# Fitting a minibinder to Endonuclease V

A phenylalanine in a loop is the landmark of this site on Endonuclease V, which also includes a short strand and a nearby helix. The binder was an 87-residue miniprotein.

Target sequence: MDAPSEELLLQWQREQFLLRERVKEEDTEEWQRHPDFCGLKRVGGVDLSFIKGDDIHACAHLVVLSYPHMQLLHEDFKMVTLKAPYVAGFLGFREAPPLLQTLEKLKNELPDLMPQVLFVDGNGLFHSRECGLACHLGVQADLPCVGVAKNLLHLDGVVKSDEHQSQSSSKPVYVSVGHRISLATAVSLTHRCCLYRVPEPIRQADLRSREYLRSHILAPDVS

Starting binder: MKFYLEAPLWENKETGKANLMGTLYRVKDDGGDDEPIGYVILIFDLEDIEKLSKKELIKFLKDLLKDALPDEEPEFEIEEPIKIIED

The two are predicted to dock like this:
Amino acid sequence: MDAPSEELLLQWQREQFLLRERVKEEDTEEWQRHPDFCGLKRVGGVDLSFIKGDDIHACAHLVVLSYPHMQLLHEDFKMVTLKAPYVAGFLGFREAPPLLQTLEKLKNELPDLMPQVLFVDGNGLFHSRECGLACHLGVQADLPCVGVAKNLLHLDGVVKSDEHQSQSSSKPVYVSVGHRISLATAVSLTHRCCLYRVPEPIRQADLRSREYLRSHILAPDVS
Amino acid sequence: MKFYLEAPLWENKETGKANLMGTLYRVKDDGGDDEPIGYVILIFDLEDIEKLSKKELIKFLKDLLKDALPDEEPEFEIEEPIKIIED
């Protein structure tokens, strides 16, 4: 995939500025104003999974879970061809289009299952131009969105001994506003959705997309 | 661009866990109030840090948080016991 021109990067910065102006950093839904989130019934998670060494093909995956019980209500996955190169700080131009298509498909086919809030694997406002993937997607989909960034590679840092880190390594999670939610509400909701160290919708989207790639692309297994 | 983290390191020897959870602030270049831009959640085993000196612990936390930043961000450093300052 070709590197973007300097002109394209300037265009993308302008687009991020316009998207950022549309971000709402406040609670816009009634359920967000209740201490127990009364009225929240469906939470969603999205993720892209890549084949190692392949920066063009990915699996776009959407899960919708019930709240508060975290039971699977819907999932959809689709192999997609990415049209934009990876550029740090411009992830939304690469990743938001296929994720938006997945959300639009659900809206058209099963609108009663649309999530009332979306957890996005990536940052929102915690971004150099305050327009990370969660902002980009949240504005375009017009959904409350929380950005949850988890980079699992950092735990092999210099503080460990020269030998292998123990199996119980921990990883930081960064939460930021995407769209139509306050930071305080996003943090509270994230805590309530975590059965493990990350919000369950993101965890399920990640696990299920990796399993799909393993079973359908890399090593399909009919038994 | 500079960020800092306001979060205590909380240790519980009965559970064997430690946590670092708190608000990430962006330092305003124009002298305005710092704005909350995110939240960090880190929970780990006390076993991973109990053999570290205080200096090694501070470096471990700084490196962990710095390396964990998404690939979209400025570098930052922790300069105070619970603050992270980013360029």
């Amino acid at each position: 995939m070709d590197a973007p021109s300097e002109e394209l990067l300037l265009q993308w910065q302008r687009e991020q500025f316009l998207l950022r102006e549309r971000v709402k950093e406040e609670d816009t839904e009634e359920w967000q104003r209740h201490p127990d989130f009364c009225g929240l019934k469906r939470v969603g998670g999205v993720d892209l999974s890549f084949i190692k060494g392949d920066d063009i093909h990915a699996c776009a995956h959407l899960v919708v879970l019930s709240y508060p019980h975290m039971q699977l209500l819907h999932e959809d996955f689709k192999m997609v061809t990415l049209k934009a190169p990876y550029v740090a700080g411009f992830l939304g131009f690469r990743e938001a289009p296929p994720l938006l298509q997945t959300l639009e498909k659900l809206k058209n086919e099963l609108p009663d299952l649309m999530p009332q809030v979306l957890f996005v694997d990536g940052n929102g406002l915690f971004h150099s131009r305050e327009c990370g993937l969660a902002c980009h997607l949240g504005v375009q989909a017009d959904l409350p969105c929380v950005g949850v960034a988890k980079n699992l590679l950092h735990l092999d840092g210099v503080v460990k001994s020269d030998e292998h880190q123990s199996q119980s390594s921990s990883k930081p999670v960064y939460v930021s506003v995407g769209h139509r939610i306050s930071l305080a509400t996003a943090v509270s909701l994230t805590h309530r959705c975590c059965l493990y160290r990350v919000p369950e919708p993101i965890r399920q989207a990640d696990l299920r997309s990796r399993e799909y790639l393993r079973s359908h692309i890399l090593a399909p297994d009919v038994s | 661009m500079k960020f800092y983290l306001e979060a205590p390191l909380w240790e519980n020897k009965e559970t064997g866990k430690a946590n670092l959870m708190g608000t990430l602030y962006r330092v305003k270049d124009d002298g305005g109030d710092d704005e909350p831009i995110g939240y960090v959640i880190l929970i780990f085993d006390l076993e991973d840090i109990e053999k570290l000196s205080k200096k090694e612990l501070i470096k471990f936390l700084k490196d962990l948080l710095k390396d964990a930043l998404p690939d979209e961000e400025p570098e930052f450093e922790i300069e105070e016991p619970i603050k992270i300052i980013e360029d």

Nothing was measured at the bench: every structure and every outcome came from computation. Each step mutated the incumbent, the best binder so far, and was compared with it. Target residues are labelled as such, and all others belong to the binder.

## The fourth strand and its neighbours

The first step was L42->F, in the binder's fourth strand, where leucine rested against target K171 and P172. Computed binding went down. No reliable pose emerged, leaving no contacts to explain why.

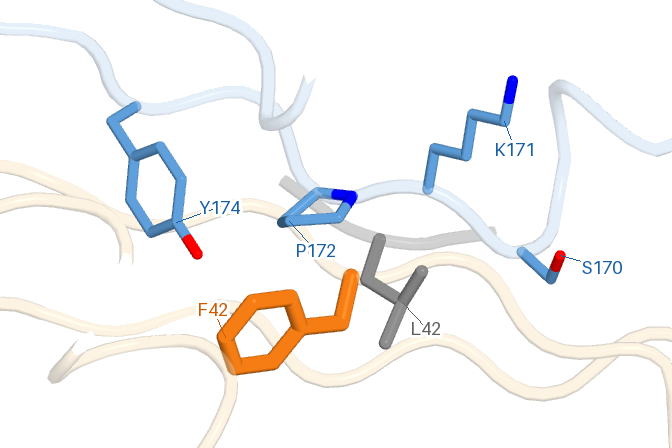
L42->F beside target S170, K171, P172 and Y174, with the old side chain gray, the new one orange and target residues blue. Here and below, any dashes link polar atoms that lie close in one sampled model; the text counts only contacts that most of the models share.

Next came L24->I + I37->V + L42->F. L24, in the third strand, touched target F126, while I37 touched target L125, F126 and E130. The modelled interface improved greatly, making this the incumbent. I24 and V37 both met target F126, and F42 added target S170 to leucine's contacts. Since F42 alone had done worse, reshaping around target F126 probably mattered, by itself or together with F42.

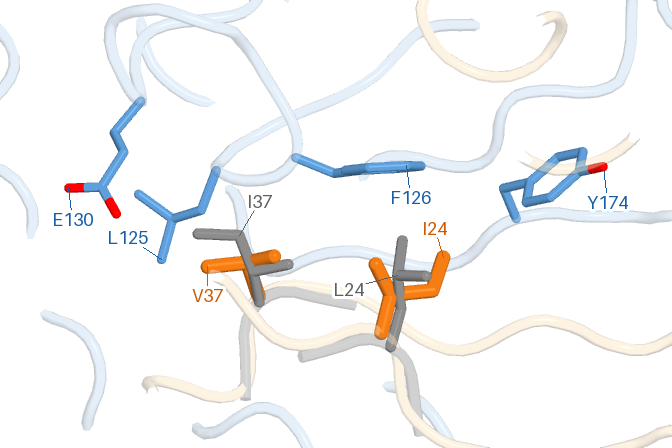
I37->V and L24->I with target L125, F126, E130 and Y174.

## Loops at the rim

D48->K reversed the charge of a loop residue hydrogen-bonded to target S169. Computed binding held level, and the incumbent stayed. Lysine found no lasting partner, suggesting that the bond was dispensable.

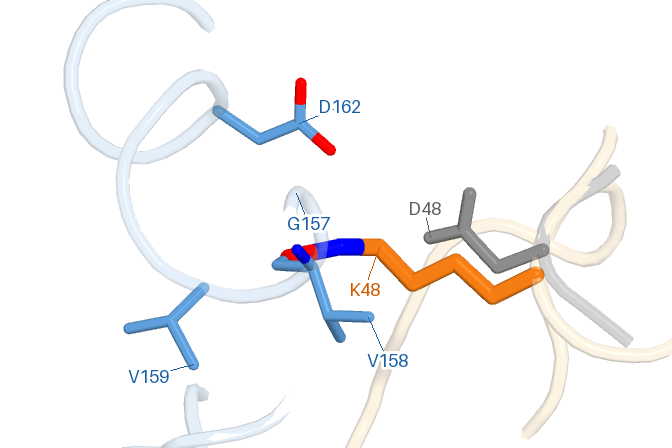
D48->K near target G157, V158, V159 and D162, with the old binder overlaid on the new pose.

E72->I replaced a loop glutamate lying against target S128. The predicted effect was negative. Isoleucine contacted target F126 instead, and V37 gained a backbone bond there. A polar side chain may better suit the serine's surroundings.

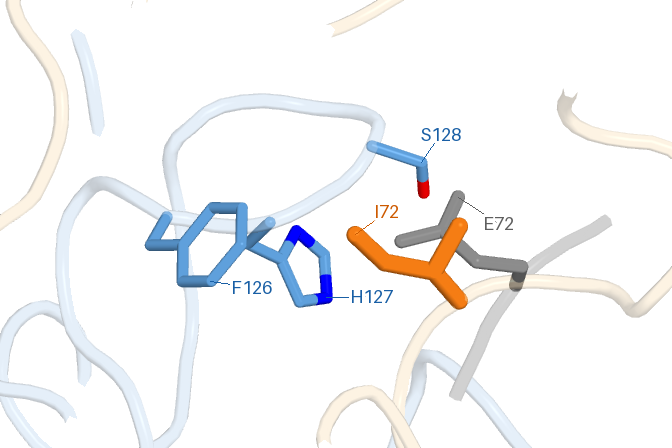
E72->I with target F126, H127 and S128.

In K13->E + D48->I + D67->E, all in loops, K13 had no steady partner, D48 bonded to target S169 and D67 touched target L153. The modelled interface was essentially unchanged. E13 stayed free, I48 grazed target V158, and E67 added a backbone-mediated hydrogen bond with target N151, without net benefit.

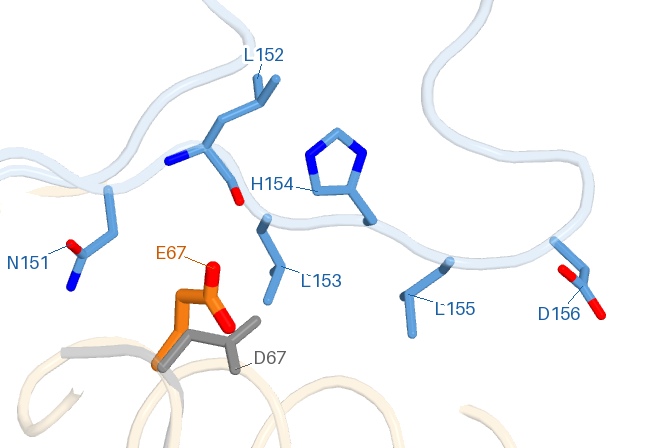
D67->E beside target N151 through D156.

## The strand pairing and its flanks

K17->R + I24->H + I41->A + F42->L altered the third and fourth strands. K17 brushed target S168, I24 met target F126, and F42 covered target S170 to P172. I41 paired its backbone with target V173 and leaned on target H191. Computed binding fell steeply, and no trustworthy pose remained. Reduced hydrophobic packing was a plausible cause, though no mutation could be singled out.

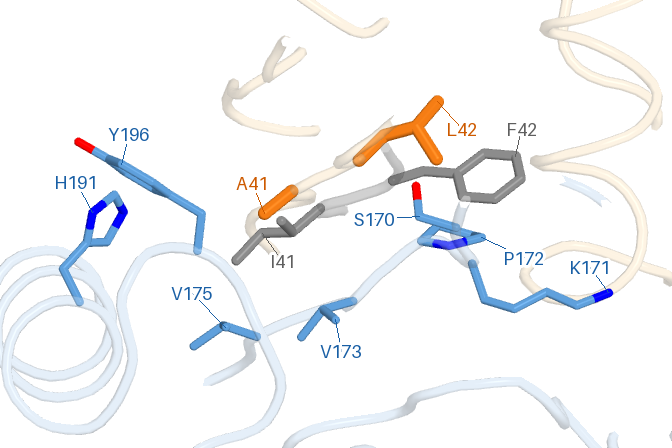
I41->A and F42->L with target S170 to V173, V175, H191 and Y196.

E72->D shortened the acid touching target S128. The predicted effect was neutral. Aspartate kept the contact and hydrogen-bonded to the serine, so either acid seemed adequate here.

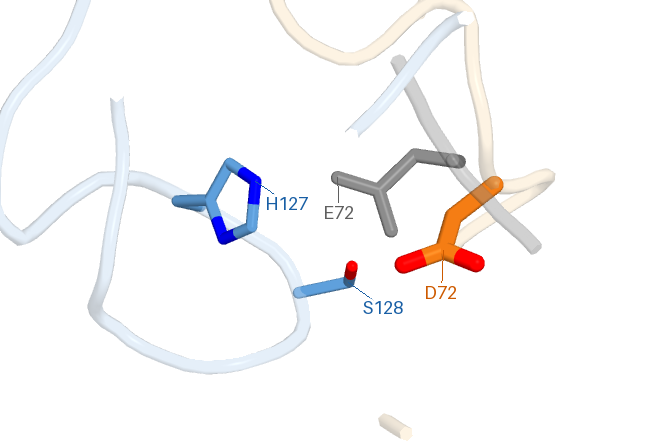
E72->D with target H127 and S128.

V37->A + F42->M changed the residues facing target F126 and target S170 to P172, respectively. Computed binding scarcely moved, so neither mutation was kept. A37 made a backbone bond with target F126, M42 retained only target P172, and I24 reached target Y174. Gains may have offset losses.

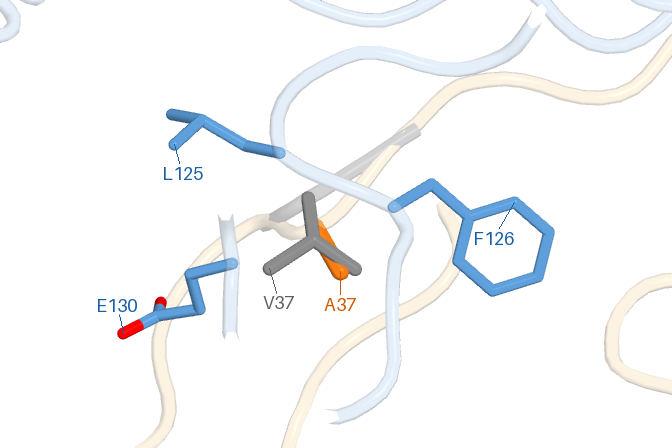
V37->A with target L125, F126 and E130.

The next step was R26->N + Y39->V + V40->Y + D67->F. R26 formed a salt bridge with target E130, and Y39 paired with target V175 while covering target V187. V40 touched target Y174, and D67 target L153. The modelled interface deteriorated severely, with no credible pose. Removing the bridge, shrinking Y39 or crowding target Y174 could each have contributed.

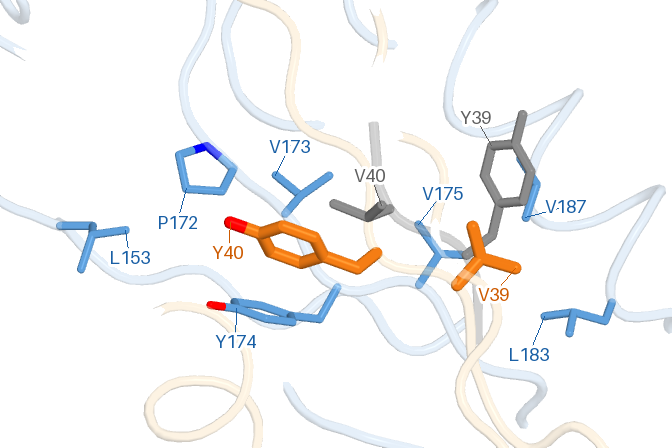
Y39->V and V40->Y with target L153, P172 to V175, L183 and V187.

Y39->M + D45->N revisited the tyrosine against target V175 and V187 and neutralized a fourth-strand aspartate bonded to target S168. The pair was expected to reduce affinity. M39 preserved the tyrosine's contacts, but N45 lost its partner and I41 left target H191. Either the ring or the acid may have steadied the strand.

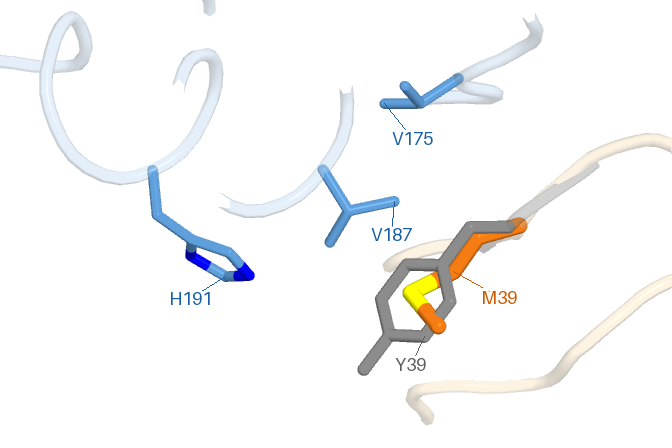
Y39->M with target V175, V187 and H191.

## Around the phenylalanine loop

R26->G + F60->T + D67->E + L69->F involved the bridge to target E130, a helix contact with target L155, and loop contacts with target L153 and F126, respectively. The predicted effect was strongly negative. F69 spread across target F126 to S128, T60 still touched target L155 and E67 bonded with target N151, but G26 contacted nothing. Losing the bridge, or loosening a strand with glycine, may have outweighed the added contacts.

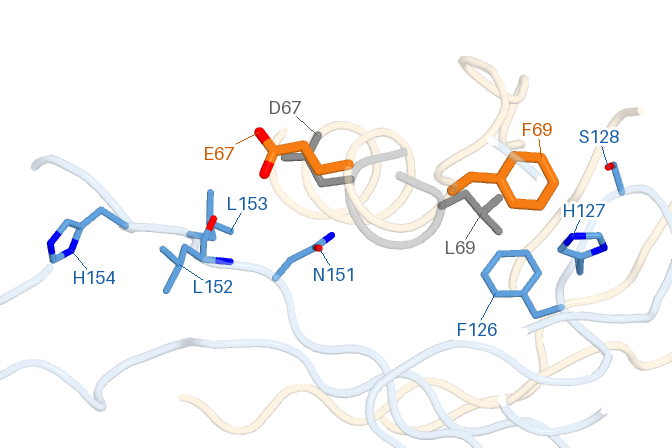
L69->F and D67->E with target F126 to S128 and N151 to H154.

Then came F3->Y + I43->K + D48->K + K51->N. F3, in the first strand, lay on target F126, and I43 skimmed target S170. D48 bonded to target S169, while K51 was unengaged. Computed binding went up, and this became the incumbent. Y3 kept its aromatic contact, K43 made a backbone-mediated bond with target S170, and K48 and N51 had no steady partners. The new bond may have helped, but of these mutations only D48->K had been tried alone, with no effect.

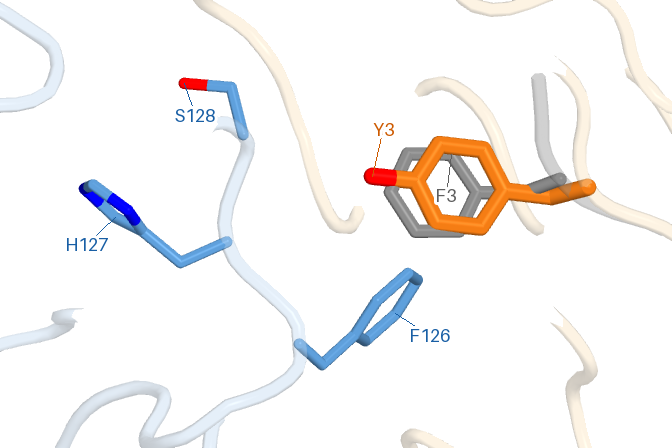
F3->Y with target F126, H127 and S128.

In I24->M + F42->I + L69->I + E72->K, I24 and L69 touched target F126, F42 touched target K171 and P172, and E72 bonded to target S128. The modelled interface deteriorated sharply. The pose shifted, with K72 forming a salt bridge to target E95 and I69 bonding with target N151. M24 kept its partner, but I42 held only target P172, and L64 left target P172 and Y174. The new bridge apparently could not repay the disturbed packing.

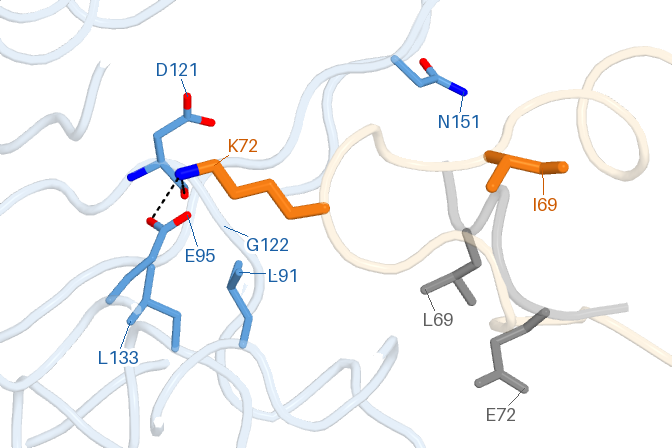
E72->K and L69->I with target L91, E95, D121, G122, L133 and N151, the old binder overlaid on the new pose.

## The helices and the middle of the sheet

M21->E + Y39->L changed a third-strand methionine grazing target H191 and the tyrosine against target V175 and V187. Computed binding dropped. E21 hydrogen-bonded to the histidine and L39 kept the tyrosine's contacts, yet I41 lost target H191 and V37 lost target F126. The I41 contact had also vanished with M39, hinting that the ring supported nearby packing.

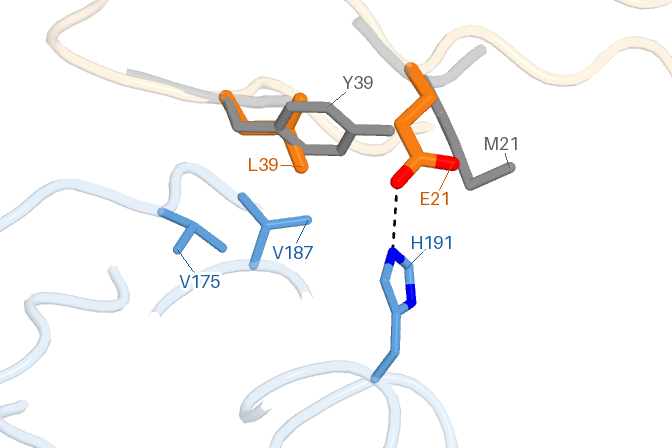
Y39->L and M21->E with target V175, V187 and H191.

L64->R + A68->D put charges in the binder's helix and the following loop. L64 lay on target P172 and Y174, bonding with the latter, while A68 touched target F126 and Y174 and bonded with target N123. The predicted effect was positive, and both mutations were carried forward. In a shifted pose, R64 only brushed target P172 and D68 target N151, while L65 took over the contact with target P172 and the bond with target Y174. The benefit may have come from reseating the helix, since the new side chains did little directly.

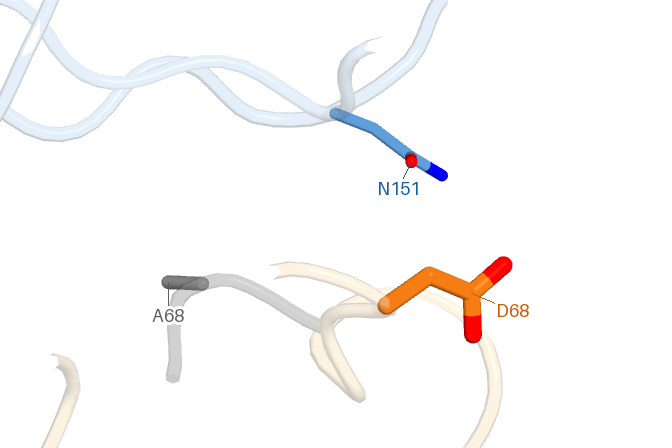
A68->D near target N151, with the old binder overlaid on the new pose.

G38->F + D68->R + D71->N altered residues with only glancing contacts: G38, in the fourth strand, with target V175, S176 and L183, D68 with target N151, and D71 with target A88. Computed binding went far down. F38 pressed against target N123, F126 and Y174 to S176, R68 met target Y174, and N71 remained peripheral. The pose moved, and I24 lost target Y174, suggesting that the ring acted as a wedge.

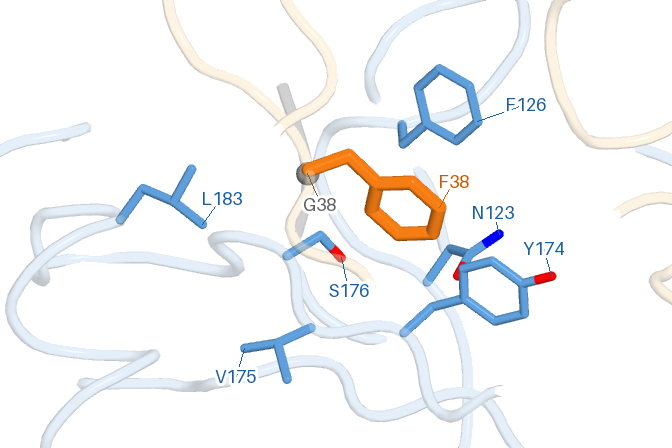
G38->F with target N123, F126, Y174, V175, S176 and L183.

G38->W + K43->H changed the same glycine, close to target V175, and the lysine bonded with target S170. The combination was expected to reduce affinity greatly. No dependable pose was found. Crowding at position 38 would fit both aromatic substitutions, although neither was tested alone.

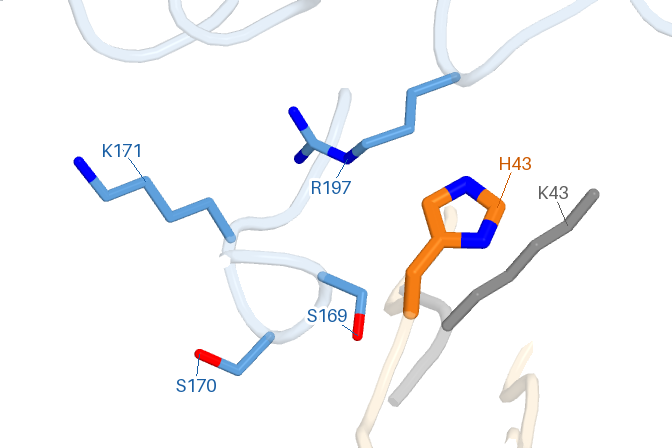
K43->H with target S169, S170, K171 and R197.

M21->E was then applied by itself to the methionine just reaching target H191. The modelled interface improved, giving a new incumbent. Glutamate hydrogen-bonded to the histidine, probably a better partner for its polar ring. This cast suspicion on Y39->L in the earlier pairing, though the incumbent had since changed.

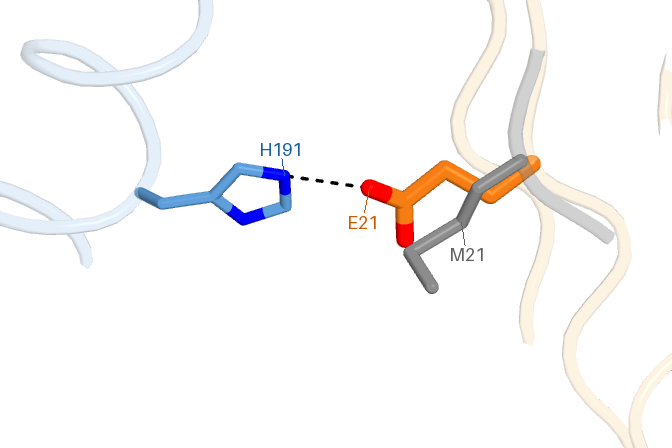
M21->E with target H191.

## The interface as a whole

That last design was the best overall, with a confidently modelled interface and computed binding far above the start. It carried F3->Y + M21->E + L24->I + I37->V + L42->F + I43->K + D48->K + K51->N + L64->R + A68->D.

Final binder: MKYYLEAPLWENKETGKANLEGTIYRVKDDGGDDEPVGYVIFKFDLEKIENLSKKELIKFLKDRLKDDLPDEEPEFEIEEPIKIIED

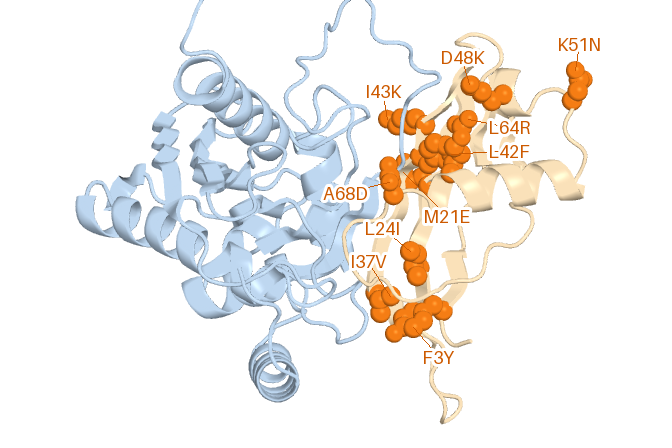
The final complex, with the target pale blue, the binder pale orange and side chains differing from the start as orange spheres.

The predictions favored a binder strand paired with the target's, through the backbones of Y39 and I41 against target V175 and V173. Hydrophobic side chains flanked this pairing: I24, V40, L65 and L69 at target Y174, F42 at target K171 and P172, and Y39 at target V187. Target F126 was covered by I24, P74 and F76.

At the edges, the favored design offered complementary polar groups: E21 for target H191, R26 for target E130, D68 for target K171 and an acid at position 72 near target S128 and R129. Position 48 appeared tolerant.

The predictions argued against isoleucine at 72 and, less directly because other mutations came along, against bulk at 38, replacing Y39 and removing R26. They favored keeping the strands closely seated over adding contacts that displaced the binder.